Designing an antibody Fv against an archease domain-containing protein

The target was an archease domain-containing protein from the unclassified Parcubacteria group: MKQFELLPHTADIRLKVYGRDLKELFINAVKALAFLLKEEVDQKKTRAAQQTVSATSNDIPNLLVDFLSEILTRSEIHNIVYPEVEDMSIQPLRTTHSAEAILIGYPVEKFDRDVKAVTYHEVDIERNDEGMLETLLVFDI

The starting Fv, numbered sequentially along VH and along VL, was: VH: EVQLQQSGPELVKPGASVKISCKASGYTFLDYLMNWVKQSHGKNLEWIGLINPKRVITRYNQKFKGKATLTVDKSSRTAYMELLSLTSEDSAVYYCAREKPPLYYMDVWGAGTTVTVSS VL: DIQMTQTTSSLSASLGDRVTISCRASQDVHDQLHWYQQKPDGTVNLLIFYASSLHSGVPSRFSGSGSGTDYSLTISNLEQEDIATYFCQQTVSEPYTFGGGTKLEIK

All structures and changes in binding described here were computed, and none was measured in the lab.

We began with VH L33M+R59P. L33, in CDR-H1, lay against target I77 and H78, while R59, in CDR-H2, touched I77 and formed a salt bridge with target E70. With these mutations, the prediction was that the target would be held far more weakly. No reliable pose emerged. Proline cannot form that salt bridge and may have strained the backbone, though the methionine could share the blame.

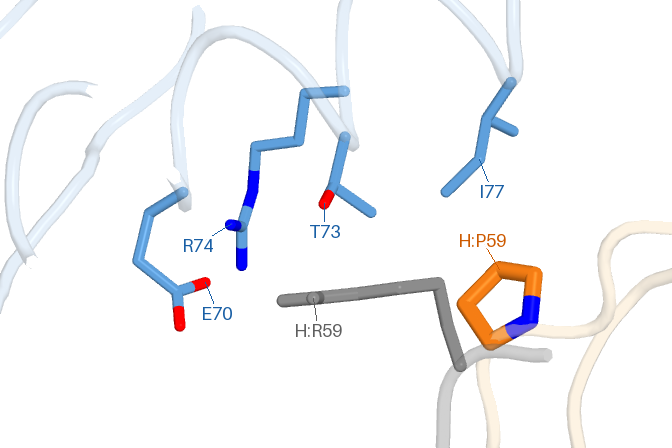
VH R59P near target E70, R74 and I77, with the old side chain gray, the new one orange and the target blue. These views use one predicted model apiece and draw its polar contacts as dashes; some don't hold up in repeat predictions, and the text doesn't count them.

Next came VH R55S with VL F49M+S53Y. R55, in CDR-H2, rested on target E76 and hydrogen-bonded to its backbone. Framework F49 had no regular contact, and S53, in CDR-L2, grazed target R47. The modelled interface was much less stable than the baseline's. The VL contacts at those positions were unchanged, but S55 lost hold of E76, probably because serine was too short.

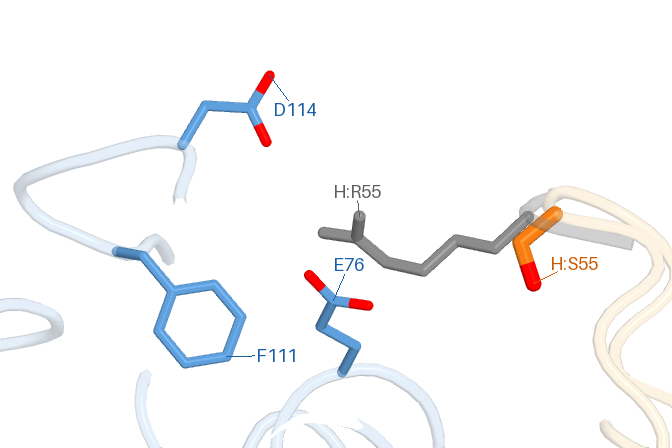
VH R55S with target E76, F111 and D114.

Another candidate carried VH R55Y+P101A+Y104R. Besides replacing the E76 partner, it altered CDR-H3, where P101 touched target H78, and Y104 sat among target A49, Q51, H78 and I80, hydrogen-bonding to Y82. Against the baseline, predicted binding was far weaker. The complex had no dependable arrangement. A charge in that partly hydrophobic pocket may have been costly, but the mutations could not be separated.

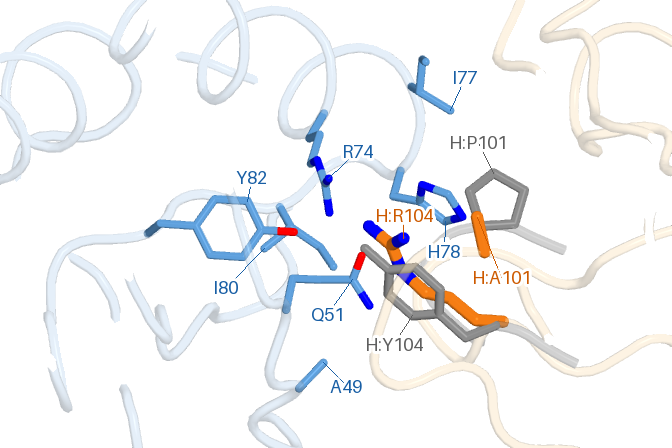
VH Y104R+P101A, overlaid on the earlier pose, among target Q51, H78, I80 and Y82.

We then turned to VL F49W+Y50I, where Y50, in CDR-L2, leaned on target R47 and F49 stood clear. Binding was expected to stay about level, so the baseline remained. I50 still lay against R47 and W49 only brushed it, suggesting that this contact did not require an aromatic ring at VL 50.

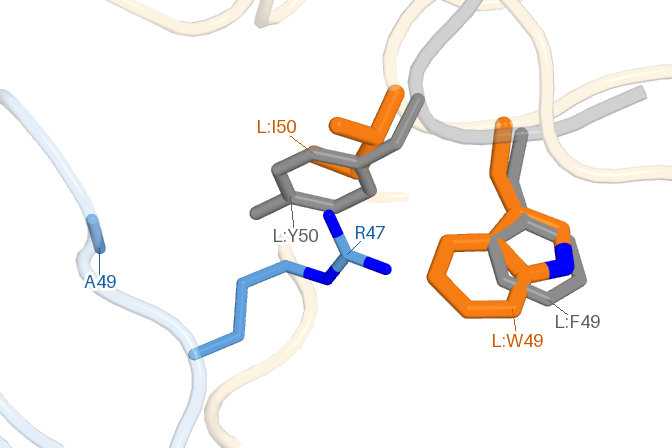
VL Y50I+F49W beside target R47 and A49.

The following candidate combined VH Y104F with VL H30K+S53E. Y104 had its bond to target Y82, H30 in CDR-L1 hydrogen-bonded to target Q50, and S53 skimmed target R47. This was predicted to be a better binder, and it became the baseline. F104 kept Q51, H78 and I80, and K30 rested on Q50. Both hydrogen bonds were gone, as was one from VH E99 to target H78, so the contacts did not explain the gain.

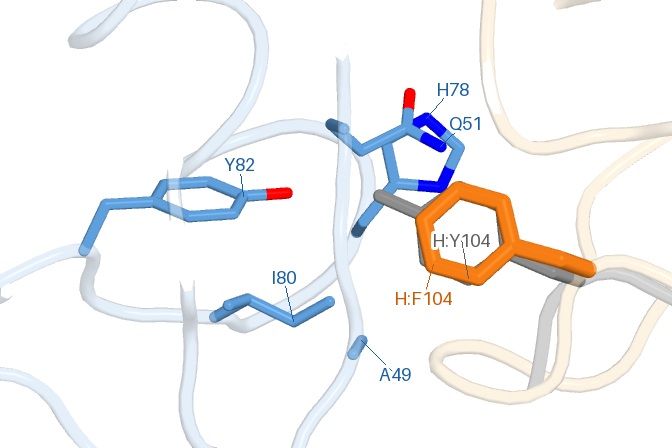
VH Y104F among target A49, Q51, H78, I80 and Y82.

On that background came VH P101R+F104Y, at the proline touching target H78 and the ring in the neighboring pocket. The predicted affinity was lower than the baseline's. R101 still met H78, and Y104 regained the Y82 bond but left I80. Losing proline's rigidity or that hydrophobic contact may have outweighed the restored bond.

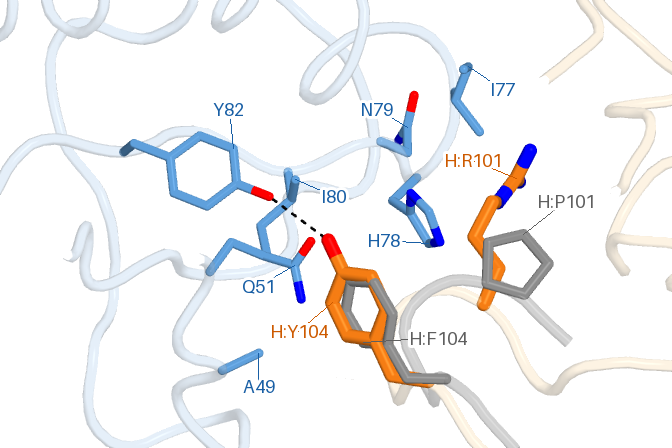
VH F104Y+P101R near target Q51, H78, I80 and Y82.

VL E94D shortened a CDR-L3 acid that touched target R74 and sat close to the like-charged E70. In the model, the target was held about equally tightly, and the mutation was not kept. D94 formed a salt bridge with R74, but VH R59 lost its bridge to E70, so the changes may have cancelled.

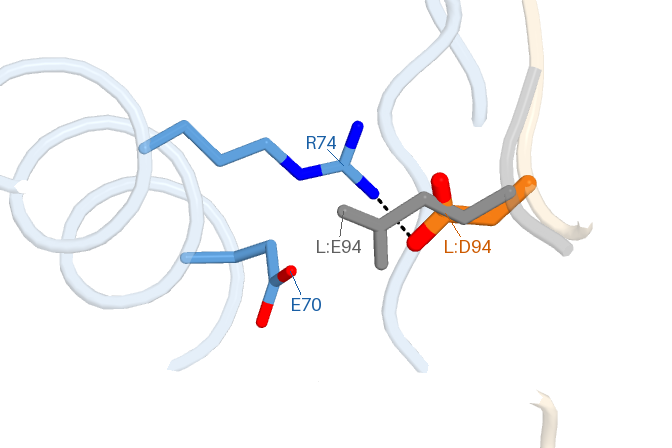
VL E94D with target E70 and R74.

VH L50I changed a CDR-H2 residue just within reach of target I77 and H78. The computed interface was about as stable as before, and leucine stayed. I50 settled against I77, but that extra packing apparently added little.

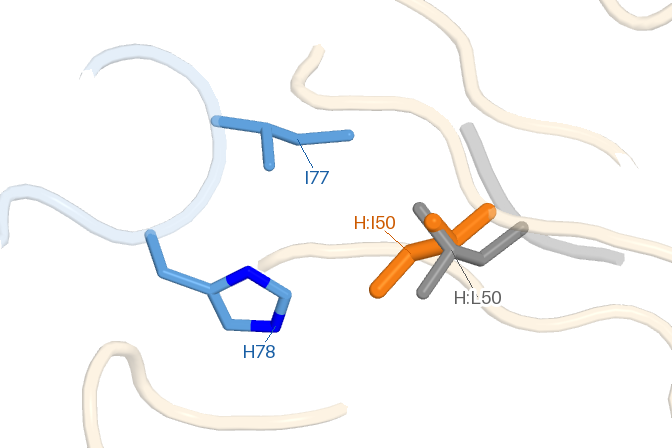
VH L50I beside target I77 and H78.

Then came VH R55K with VL Y96W. R55 held target E76, while Y96, in CDR-L3, lightly touched target Q51 and H78. Compared with the baseline, predicted binding was stronger, and both mutations were carried forward. K55 preserved the backbone bond and packing and added a salt bridge with E76, whereas W96 remained marginal. The bridge was the likelier cause, although lysine was never tested alone.

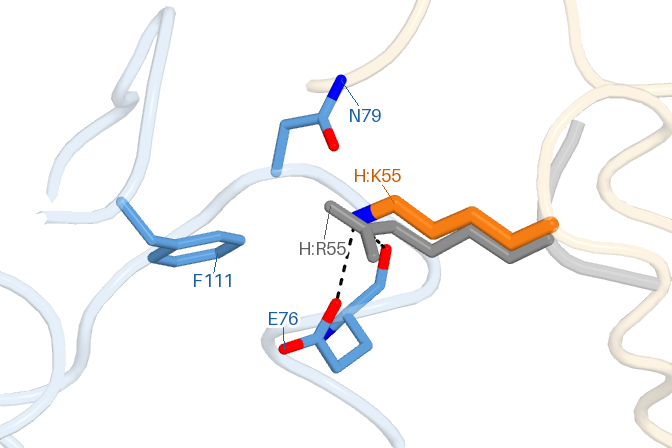
VH R55K with target E76, N79 and F111.

In VL F49N+T91Y+S93R, F49 had been grazing target R47, T91 bonded through its backbone to target Q51, and S93 brushed target T52. Binding was expected to remain roughly level, leaving the baseline in place. Y91 kept the bond, which needed no particular side chain. R93 reached T52 and paired with target E100, but lost packing elsewhere, including VL V92 on target Q50, perhaps offset this.

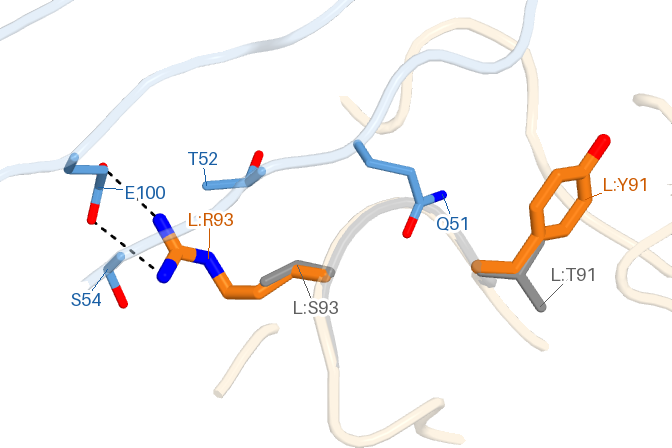
VL S93R+T91Y near target Q51, T52 and E100.

VH E99Q removed the charge from a CDR-H3 residue that by then only skimmed target H78. The result was predicted to bind better and became the baseline. Q99 hydrogen-bonded to H78, and VH K55 gained a bond to target N79. Here a single mutation earned the credit, plausibly because a neutral amide can bond to histidine without the cost of burying a charge.

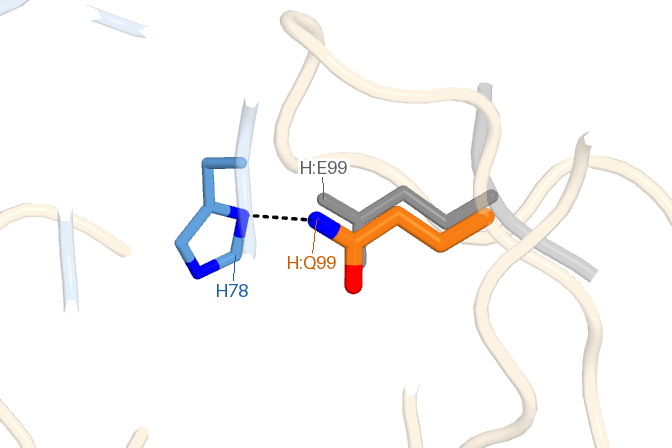
VH E99Q beside target H78.

VL Q32N shortened a CDR-L1 residue bonded to the backbone of target Q50. Its modelled affinity seemed about the same, so glutamine stayed. N32 also hydrogen-bonded to Q50, suggesting that either amide could serve, although the bond from VH K55 to target N79 disappeared.

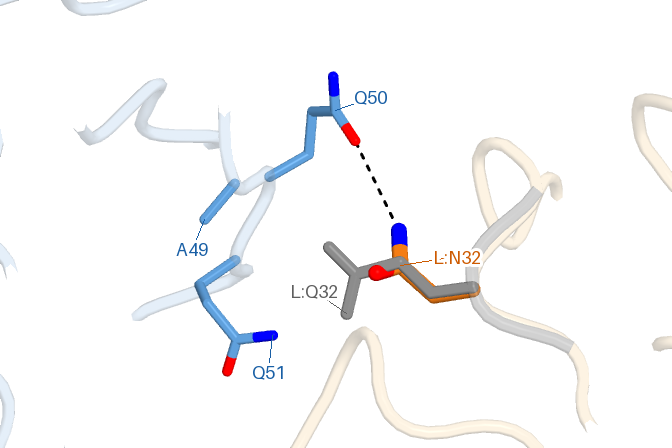
VL Q32N with target A49, Q50 and Q51.

VH L50Q+R59Y replaced the leucine near target I77 and H78 and the arginine that bridged to target E70 and touched I77. With this pair, the target was predicted to be held more weakly. Q50 in VH bonded to target H78 and Y59 to target R74, but the E70 bridge and R59's packing on I77 were lost. The new bonds probably could not compensate.

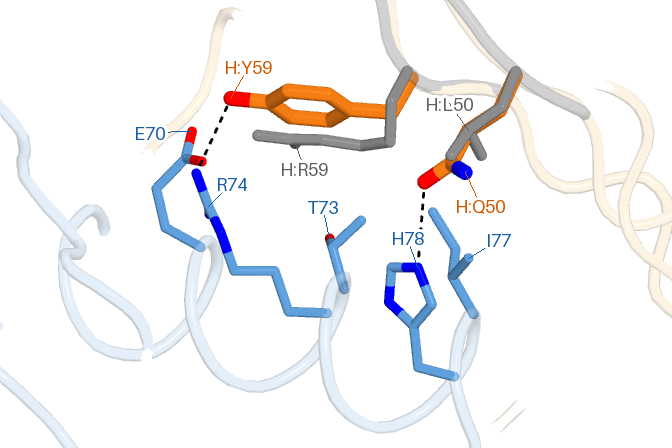
VH R59Y+L50Q near target E70, R74, I77 and H78.

We next saw VH L33V+T58S with VL E53F. L33 pressed on target I77, T58 in CDR-H2 grazed it, and E53 by then formed a salt bridge with target R47. The predicted interface was less stable than the baseline's. V33 scarcely reached I77, S58 lost contact, and F53 could not pair with R47. Thinner packing and the missing charge may both have mattered.

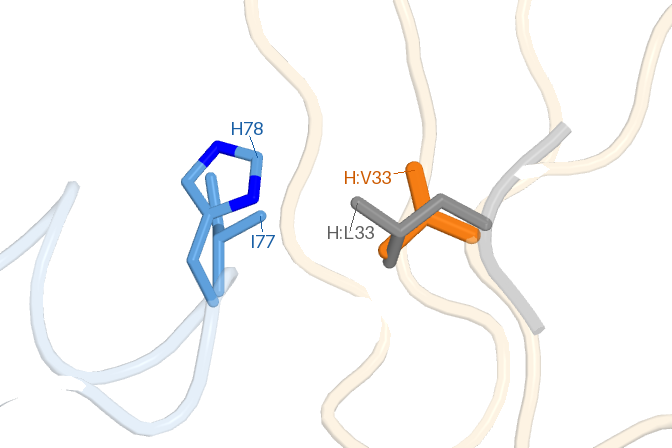
VH L33V beside target I77 and H78.

VH L33Y with VL S93L enlarged the residue lying on target I77 and the one brushing target T52. Against the baseline, predicted binding was far weaker. No trustworthy pose remained to explain why, though tyrosine may have crowded I77.

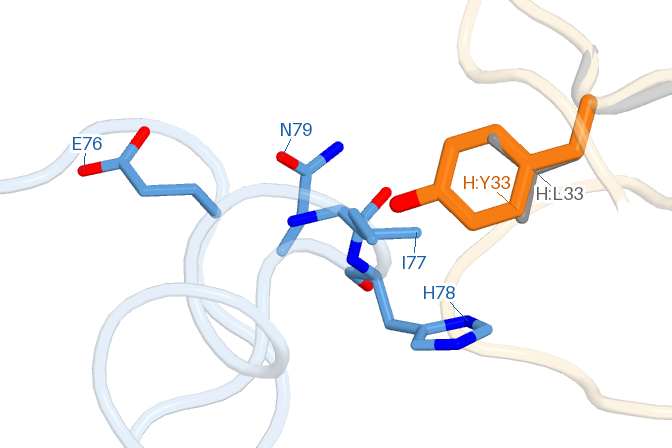
VH L33Y, overlaid on the earlier pose, near target E76, I77, H78 and N79.

The best design overall carried VH R55K+E99Q+Y104F and VL H30K+S53E+Y96W, and was predicted to bind far better than the start, with a confidently modelled interface: VH: EVQLQQSGPELVKPGASVKISCKASGYTFLDYLMNWVKQSHGKNLEWIGLINPKKVITRYNQKFKGKATLTVDKSSRTAYMELLSLTSEDSAVYYCARQKPPLFYMDVWGAGTTVTVSS VL: DIQMTQTTSSLSASLGDRVTISCRASQDVKDQLHWYQQKPDGTVNLLIFYASELHSGVPSRFSGSGSGTDYSLTISNLEQEDIATYFCQQTVSEPWTFGGGTKLEIK

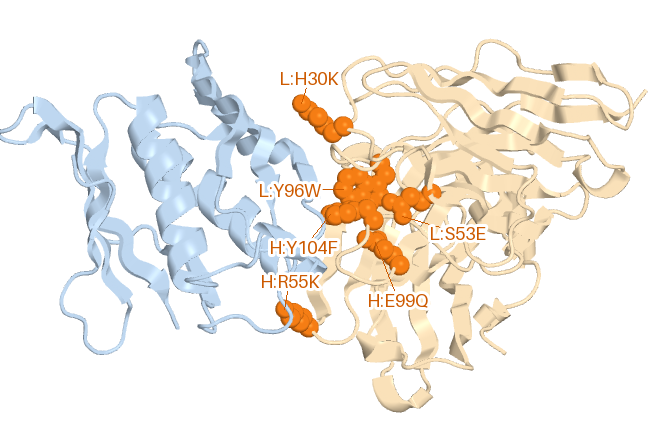
The final complex, with the target pale blue, the binder pale orange and the side chains that differ from the start as orange spheres.

So what did this target want? The predictions favored hydrophobic cover over its I77, H78 and I80, supplied by VH L33, I57, P101, P102 and F104, with a neutral amide at VH 99 bonding to H78. Around that patch they favored complementary charges: VH K55 for target E76, VH R59 for E70, VL E53 for R47 and, in the final model, VL K30 for E86. Along the target strand from Q50 to T52, an amide at VL 32 and the backbone of VL 91 and 92 provided hydrogen bonds.

The predictions argued against replacing VH L33, R59 or P101, giving up the positive charge at VH 55, or putting a charge at VH 104, although each of those warnings came from combined mutations. An added contact was often not enough when another was lost in exchange.